# Minibinder mutations at the surface of a MarR family regulator

The target is a DNA-binding MarR family transcriptional regulator from Spirosomataceae.

Target sequence: MQKISNTFFYQLEKTVKTYRQYFQAQMKTHGFDITLDQWLILNTILDYPNASQTEIAEKVFKDKASITRIIELLIKNEYLTREGHPTHGRMFQFQLTPKGLKTIEQLNQLVPKFRENALAGTASENIEVSQSLMQIIVENCKRE

Starting binder sequence: NSEEKVRRLVERFLRLVEEYVRNGGKFSLSEEEIERILSGFSADELERAWYAFSDAFKRSEDNSEAFREGYRYLLLLMADAIERKRQ

Folding the sequences together gives this model.
Amino acid sequence: MQKISNTFFYQLEKTVKTYRQYFQAQMKTHGFDITLDQWLILNTILDYPNASQTEIAEKVFKDKASITRIIELLIKNEYLTREGHPTHGRMFQFQLTPKGLKTIEQLNQLVPKFRENALAGTASENIEVSQSLMQIIVENCKRE
Amino acid sequence: NSEEKVRRLVERFLRLVEEYVRNGGKFSLSEEEIERILSGFSADELERAWYAFSDAFKRSEDNSEAFREGYRYLLLLMADAIERKRQ
């Protein structure tokens, strides 16, 4: 029987966790104090400004309770704000603050370099094959 | 008054984006000229303009790359101006 550390899905999980830690460290080294999950949520709101919290949660692969907590931290730290309804009550829509947009635009200029370093020594053909493999695995797991 | 001043800024910036798109990705004003316009506003006035201008973008039916580029460029200039006034 193969040791679990030598199995494909163990190595895949290690890869994802190692990359997430690396990305987080790169942001900190460049003077940014947001987490990877916060970066993902801010970009999601930038790309989908009218998305509900449920839709944001789906796009970043987290449950709604987790997203609510992270959004509250982003608002507290002034990266994000809630819009008010023009006449009555509140619309729970989110907008990036000036600080939020500036932070994301600066980070997004660096992200290609983070990715290039993480992929050093790989061939683009192998990356494309790997992406196809992962898509097939995701589809197989959803058939259940 | 301050409300009318903010409204005029937002309208002017919307026109700048329209010109940017029409002119193949070039503003009719230089970055220095735009910064000079922004210098005439307080940080609080610029922040109000920020959210009004952002709201106008969200409601626009224009999804062209040029529109998004021009829009975000002006937002970044506004964000820089706000930061400088609050230092």

All structures and binding effects described here are computed, not measured.

## Helices 3 and 4 and the target's P49 loop

Step 1 introduces W50→G and K58→N into helix 3 of the starting binder, the first parent, and ranks far worse. No reliable complex is predicted. In the parent, W50 hydrogen-bonds to the target's L96 backbone and lies against its T97, P98 and L101, while K58 touches target P49 and Q95 and pairs with target E83. Glycine offers no side chain and favors helices poorly, a plausible cause of the drop.

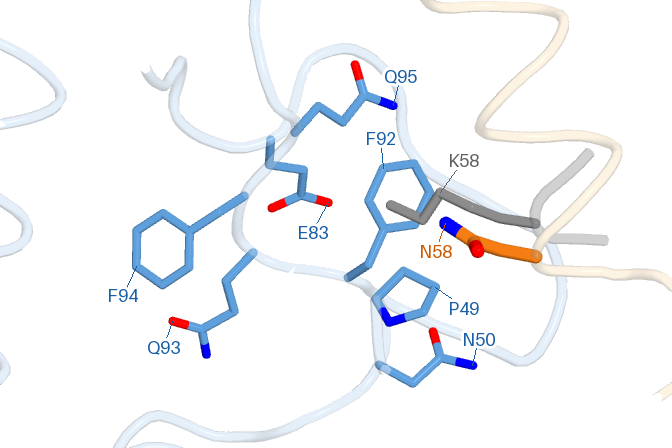
K58→N near target P49, E83 and Q95, with the old side chain gray, the new one orange and target residues blue. Throughout, dashed lines are the polar contacts of just the one model drawn; the description keeps to bonds found in a majority of the models.

Step 2, R68→H with R72→W in helix 4, ranks worse. The parent's R68 grazes target D47 and its R72 rests on target L46. The variant cannot be placed with confidence, but losing positive charge near an aspartate may be unfavorable.

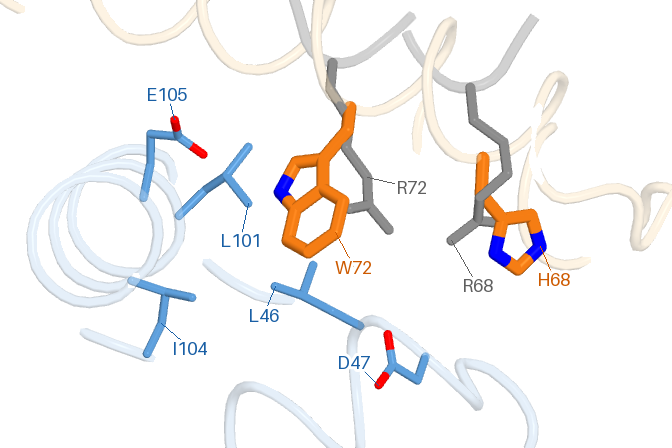
R68→H and R72→W near target L46, D47 and L101.

In step 3, D55→R and F57→Y in helix 3 are predicted to improve binding, and the variant becomes the parent. D55 sits near the like-charged target E83, whereas R55 forms a salt bridge with it as binder K58 gives up its own. Y57 reaches target P49, where F57 has no stable contact. Relieved repulsion and ring-on-proline packing could both contribute.

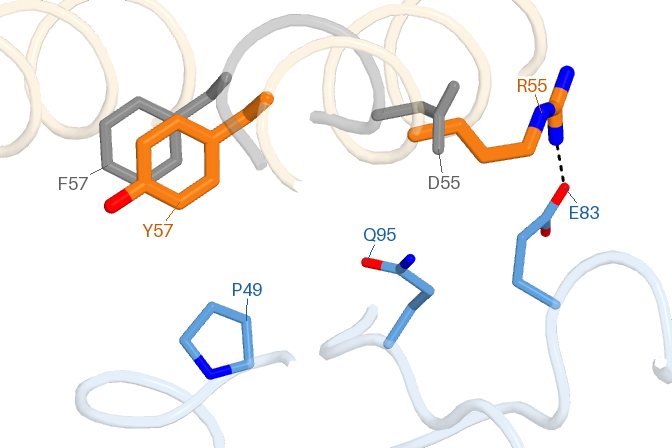
D55→R and F57→Y with target P49, E83 and Q95.

Step 4 combines K58→A with D80→E in helix 4 and ranks about level, so the parent stays. A58 keeps target P49 and makes a backbone hydrogen bond to target N50, but loses the lysine's contacts with target F94 and Q95. E80 only brushes target K102, the salt-bridge partner of D80. The lost interactions appear dispensable here.

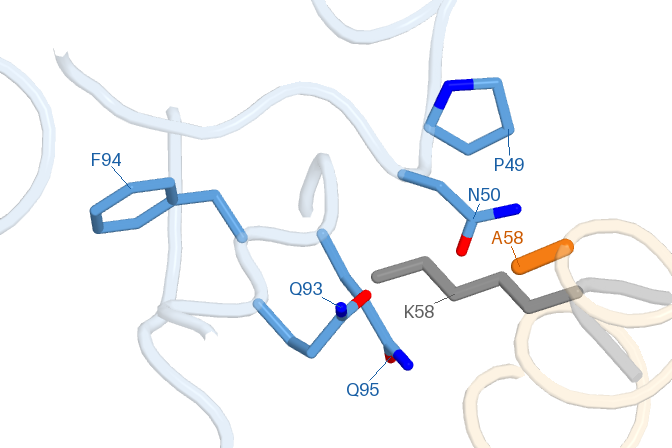
K58→A beside target P49, N50, F94 and Q95.

## The surface around target P98 and L101

Step 5, W50→Y with R68→K, gives a better predicted binder and the new parent. Y50 keeps the tryptophan's contacts and adds a hydrogen bond to the target's T97 backbone. K68 bonds to the backbone of target D47, where R68 has no lasting partner. Binder L76 and E83 also settle against target K102. Either new hydrogen bond could underlie the gain.

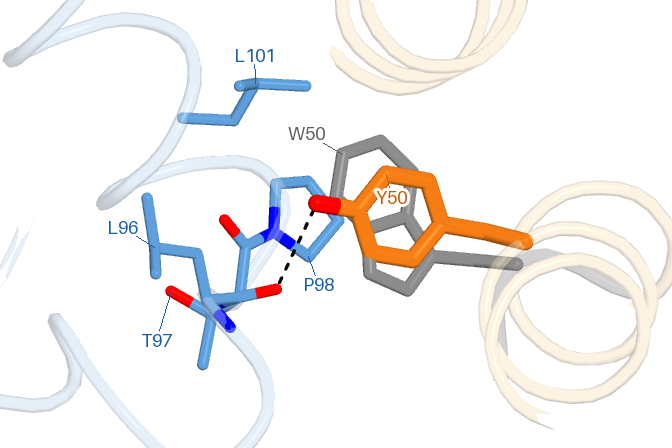
W50→Y against target L96, T97, P98 and L101.

With R72→W and A79→V in helix 4, step 6 has lower predicted affinity and is dropped. W72 touches target L46 and L101 but cannot replace the arginine's salt bridge to target D47. V79 meets target P98 and K102, as alanine does. Binder Y50 and S54 gain contacts while Y57, K58 and L76 lose some, suggesting that the binder shifts to fit the added bulk.

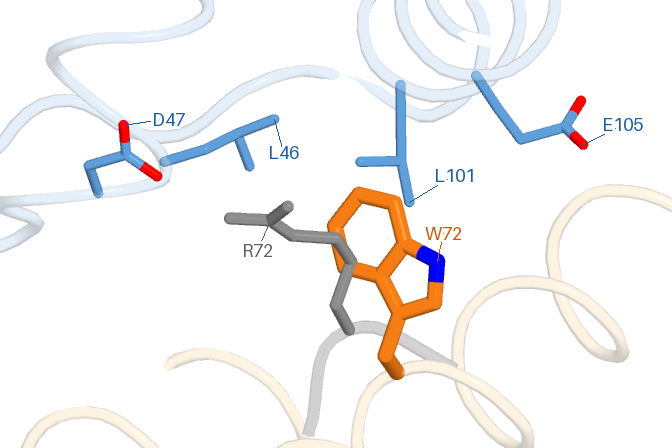
R72→W among target L46, D47, L101 and E105.

Step 7 makes the binder mutations Y57→W and E83→D, with no appreciable change in rank, and neither is kept. W57 extends from target P49 to L46, and D83 preserves the packing and salt bridge with target K102. A larger ring and a shorter acid seem to be tolerated.

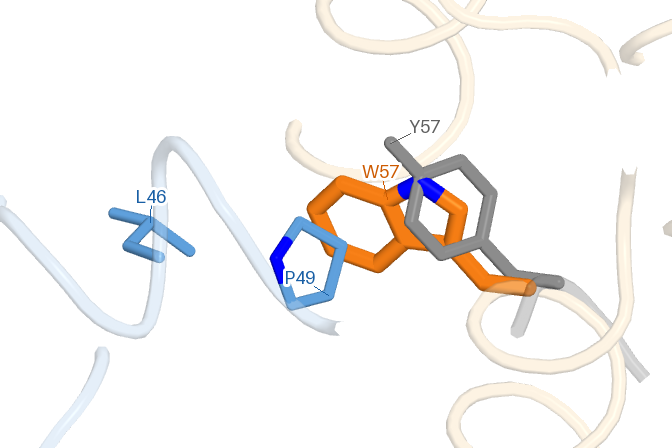
Y57→W beside target L46 and P49.

Step 8, Y50→W with L75→I in helix 4, is inferior to the parent by the score. I75 contacts target L101 more fully than leucine does, but W50 lacks the hydrogen bond to target T97, and binder L76 and E83 no longer pack against target K102. This mirrors step 5 and supports tyrosine at 50, although isoleucine's weaker helix preference could also matter.

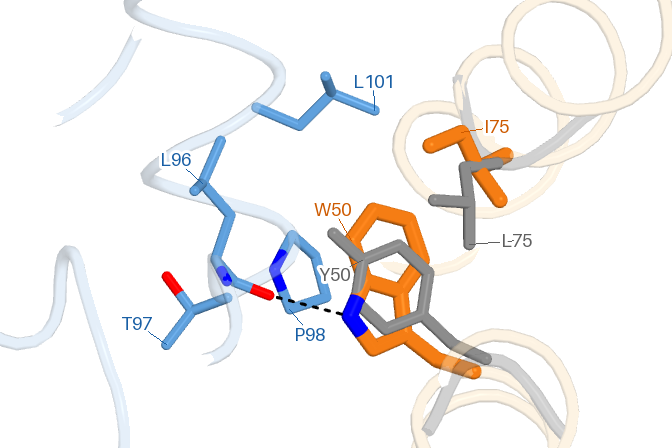
Y50→W and L75→I around target T97, P98 and L101.

In step 9, the binder mutations R55→Q and E83→N leave predicted affinity essentially unchanged, and the parent is retained. Q55 still touches target E83 without a salt bridge. N83 exchanges target K102 for packing and a backbone hydrogen bond at target P98. Binder S54 gains a contact, while K58, L76 and A79 lose some. At 55, avoiding a negative charge may matter more than supplying a positive one.

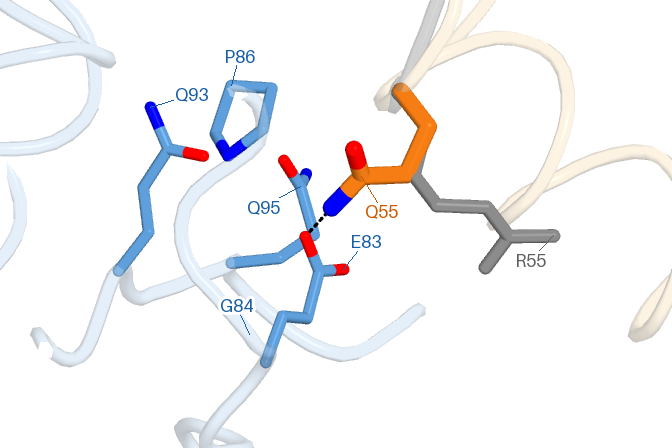
R55→Q near target E83, P86 and Q95.

Step 10 pairs Y50→H with R72→F and ranks far worse, so both are discarded. The binding mode is uncertain. Histidine may be too short to make the tyrosine's bonds to the target's L96 and T97 backbone, and phenylalanine cannot pair with target D47.

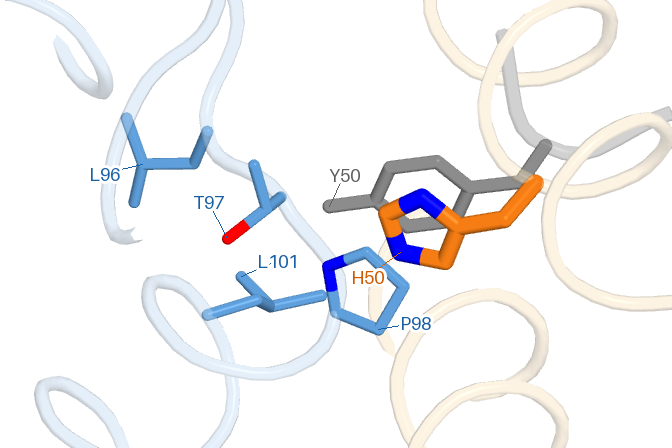
Y50→H near target L96, T97, P98 and L101.

## Binder position 58 and the neighboring helix faces

Step 11, K58→A with A79→V, ranks much like the parent and is not adopted. A58 retains target P49 and N50 while releasing F94 and Q95. V79 keeps target P98 and K102, though binder L76 and I82 each lose a contact. Since valine is tolerated here, W72 is the likelier liability in step 6.

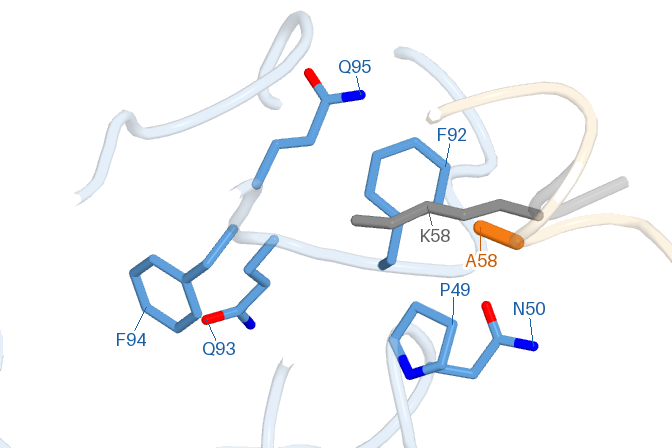
K58→A facing target P49, N50, F94 and Q95.

K58→Y and R72→W, in step 12, are predicted to impair binding and are set aside. Y58 adds contact with target Q93 but loses the backbone bond to target N50. W72 stays on target L46 without the salt bridge to D47, and binder L76 leaves target K102. Every variant with an aromatic residue at 72 has ranked lower, which suggests that charge serves better there.

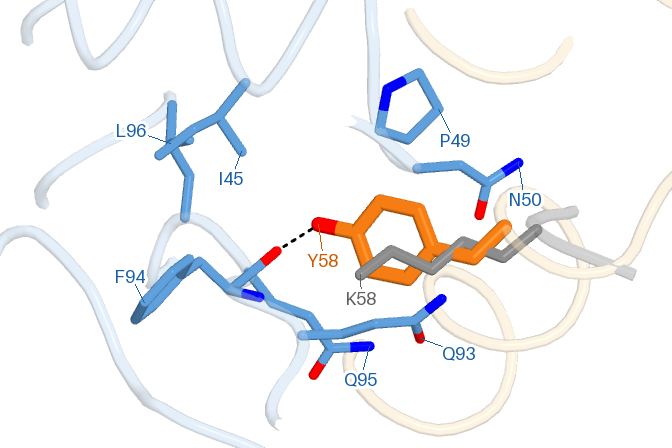
K58→Y among target P49, N50, Q93 and Q95.

Step 13 introduces Y50→L and A79→Q, giving a far poorer predicted binder than the parent. No dependable pose emerges. Leucine's side chain cannot hydrogen-bond to the target's L96 and T97 backbone, and glutamine may crowd the space that A79 occupies against target P98 and K102.

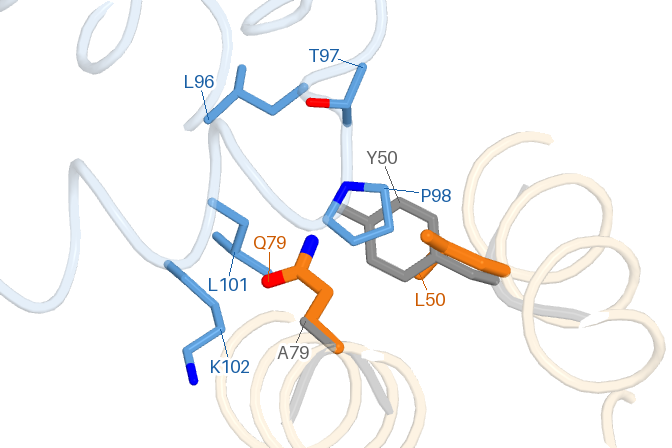
Y50→L and A79→Q, laid onto the parent's pose, near target L96, T97, P98 and K102.

Step 14 combines K58→A with F67→A in helix 4 and ranks better, making it the parent. A58 touches only target P49, and binder Y57 gains a hydrogen bond to the target's L46 backbone. Neither residue at 67 has a persistent target contact. Because K58→A brings no gain in two other pairings, F67→A may help indirectly, perhaps by changing how the helices pack, but the contacts do not establish this.

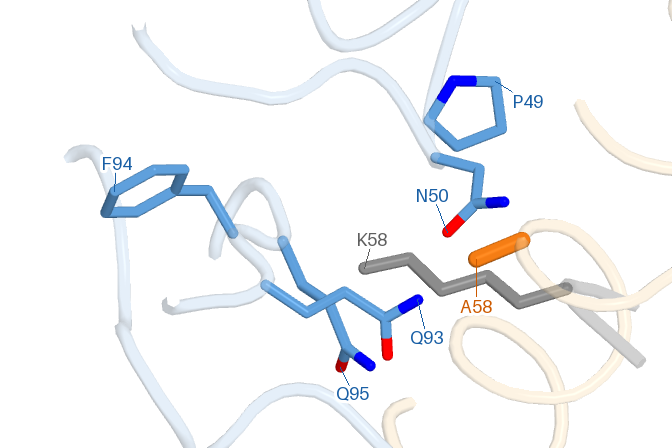
K58→A next to target P49, N50 and Q95.

In step 15, Y51→S and A58→Y in helix 3 lower predicted affinity and are not retained. Y51 spreads across target T81, Q95, T97 and P98, whereas serine scarcely reaches Q95. Y58 touches only target P49, as alanine does. A new hydrogen bond from binder S54 to target Q95 apparently cannot offset the lost aromatic surface.

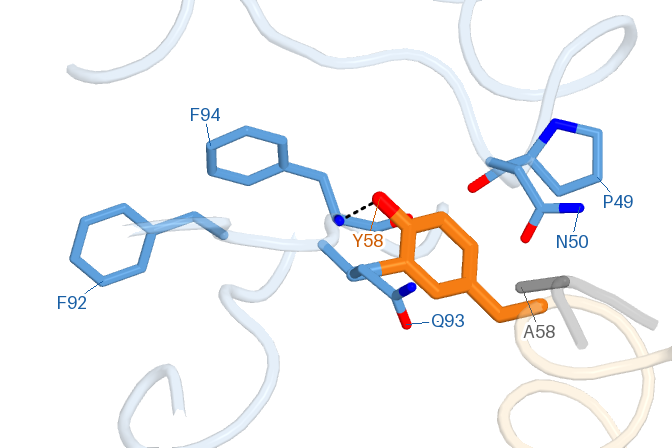
A58→Y near target P49, N50 and Q93.

## The target's L46 and K102 flanks

Step 16, Y57→E with L76→A in helix 4, is far inferior to the parent by the score. E57 keeps target P49 but loses the bond to the L46 backbone. L76 spans target L101, K102 and E105, while alanine hardly reaches L101. Binder A79 and D80 also lose target K102. Both flanks are thinned at once, which probably explains the size of the drop.

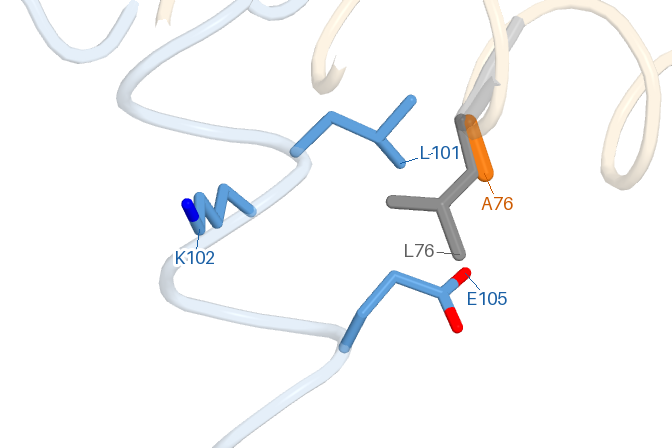
L76→A opposite target L101, K102 and E105.

Step 17 places S54→Q and Y57→V in helix 3 and ranks worse, leaving the parent in place. Q54 keeps the serine's contact with target Q95 and adds a bond to the L96 backbone, and binder Y51 and A58 gain backbone hydrogen bonds. V57, however, holds neither target L46 nor P49. The missing ring seems to outweigh the new polar contacts.

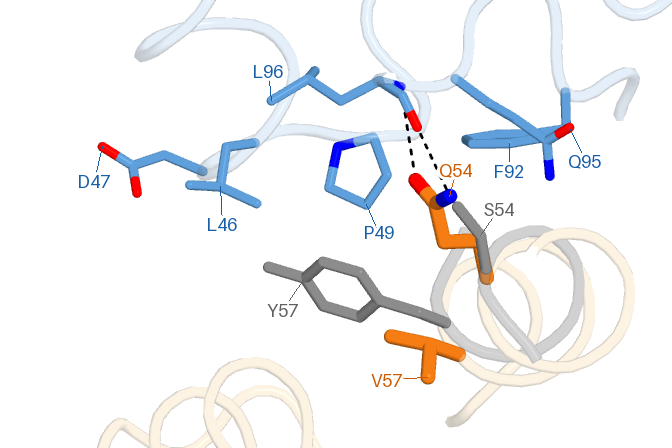
S54→Q and Y57→V near target L46, P49, Q95 and L96.

Predicted affinity holds steady in step 18, E31→R in helix 2 with R72→K, and the parent stands. Position 31 has no stable target contact either way. K72 keeps target L46 and the salt bridge to D47 but loses the one to E105, and binder L76 and E83 pack less against target K102. A long, positive side chain appears sufficient at 72.

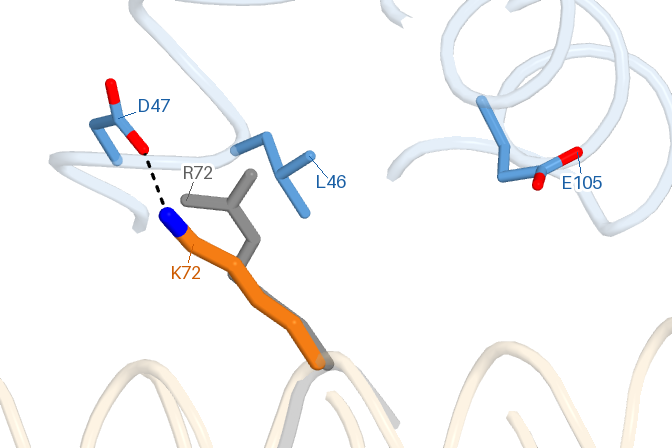
R72→K with target L46, D47 and E105.

Step 19, A79→D with D80→S in helix 4, is predicted to impair binding severely and is not kept. The complex cannot be modelled reliably. Serine removes the charge that pairs with target K102, and aspartate may bury a charge against target P98. Since that salt bridge is dispensable in step 4, D79 is the stronger suspect.

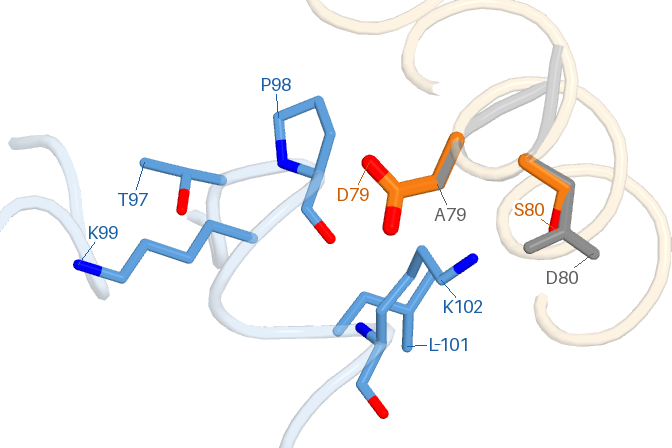
A79→D and D80→S, laid onto the parent's pose, near target P98, L101 and K102.

## The complete interface

The best design is that of step 14, carrying W50→Y, D55→R, F57→Y, K58→A, F67→A and R68→K. It ranks far better than the starting binder, and its interface is predicted with confidence.

Final binder sequence: NSEEKVRRLVERFLRLVEEYVRNGGKFSLSEEEIERILSGFSADELERAYYAFSRAYARSEDNSEAAKEGYRYLLLLMADAIERKRQ

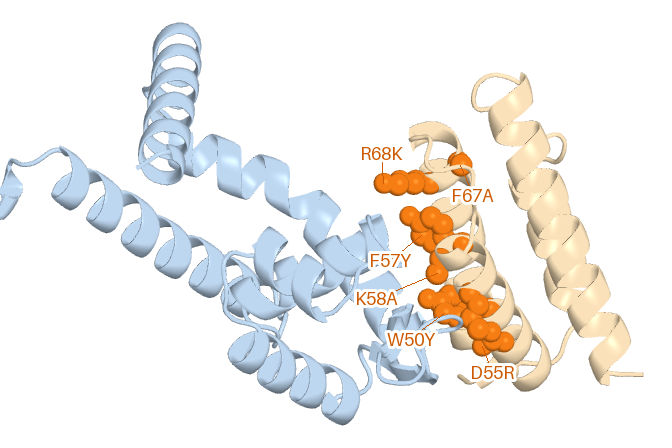
The final complex, with the target pale blue, the binder pale orange and side chains that differ from the start as orange spheres.

Because all mutations come in pairs, preferences at single positions are inferences. On binder helix 3, the predictions favor aromatic side chains at 50, 51 and 57. Tyrosine suits 50, where it covers target T97, P98 and L101 and bonds to the target backbone. Y51 covers the adjacent surface from target T81 to P98, and tyrosine or tryptophan at 57 engages target L46 and P49. Arginine or glutamine suits 55, opposite target E83, and alanine suffices at 58.

On binder helix 4, they favor lysine at 68 and arginine or lysine at 72 near target D47, leucine at 76 over target L101, and a small nonpolar residue at 79 against target P98. The acids at binder 80 and 83 complement target K102 but tolerate some change. Alanine at 67 accompanies a gain without evident target contact.

The predictions argue against glycine, histidine or leucine at binder position 50, loss of the ring at 51 or 57, a negative charge at 55 or 79, aromatic residues at 72, and shortening L76. Tyrosine at 58 and glutamine at 79 also appear only in lower-ranked variants.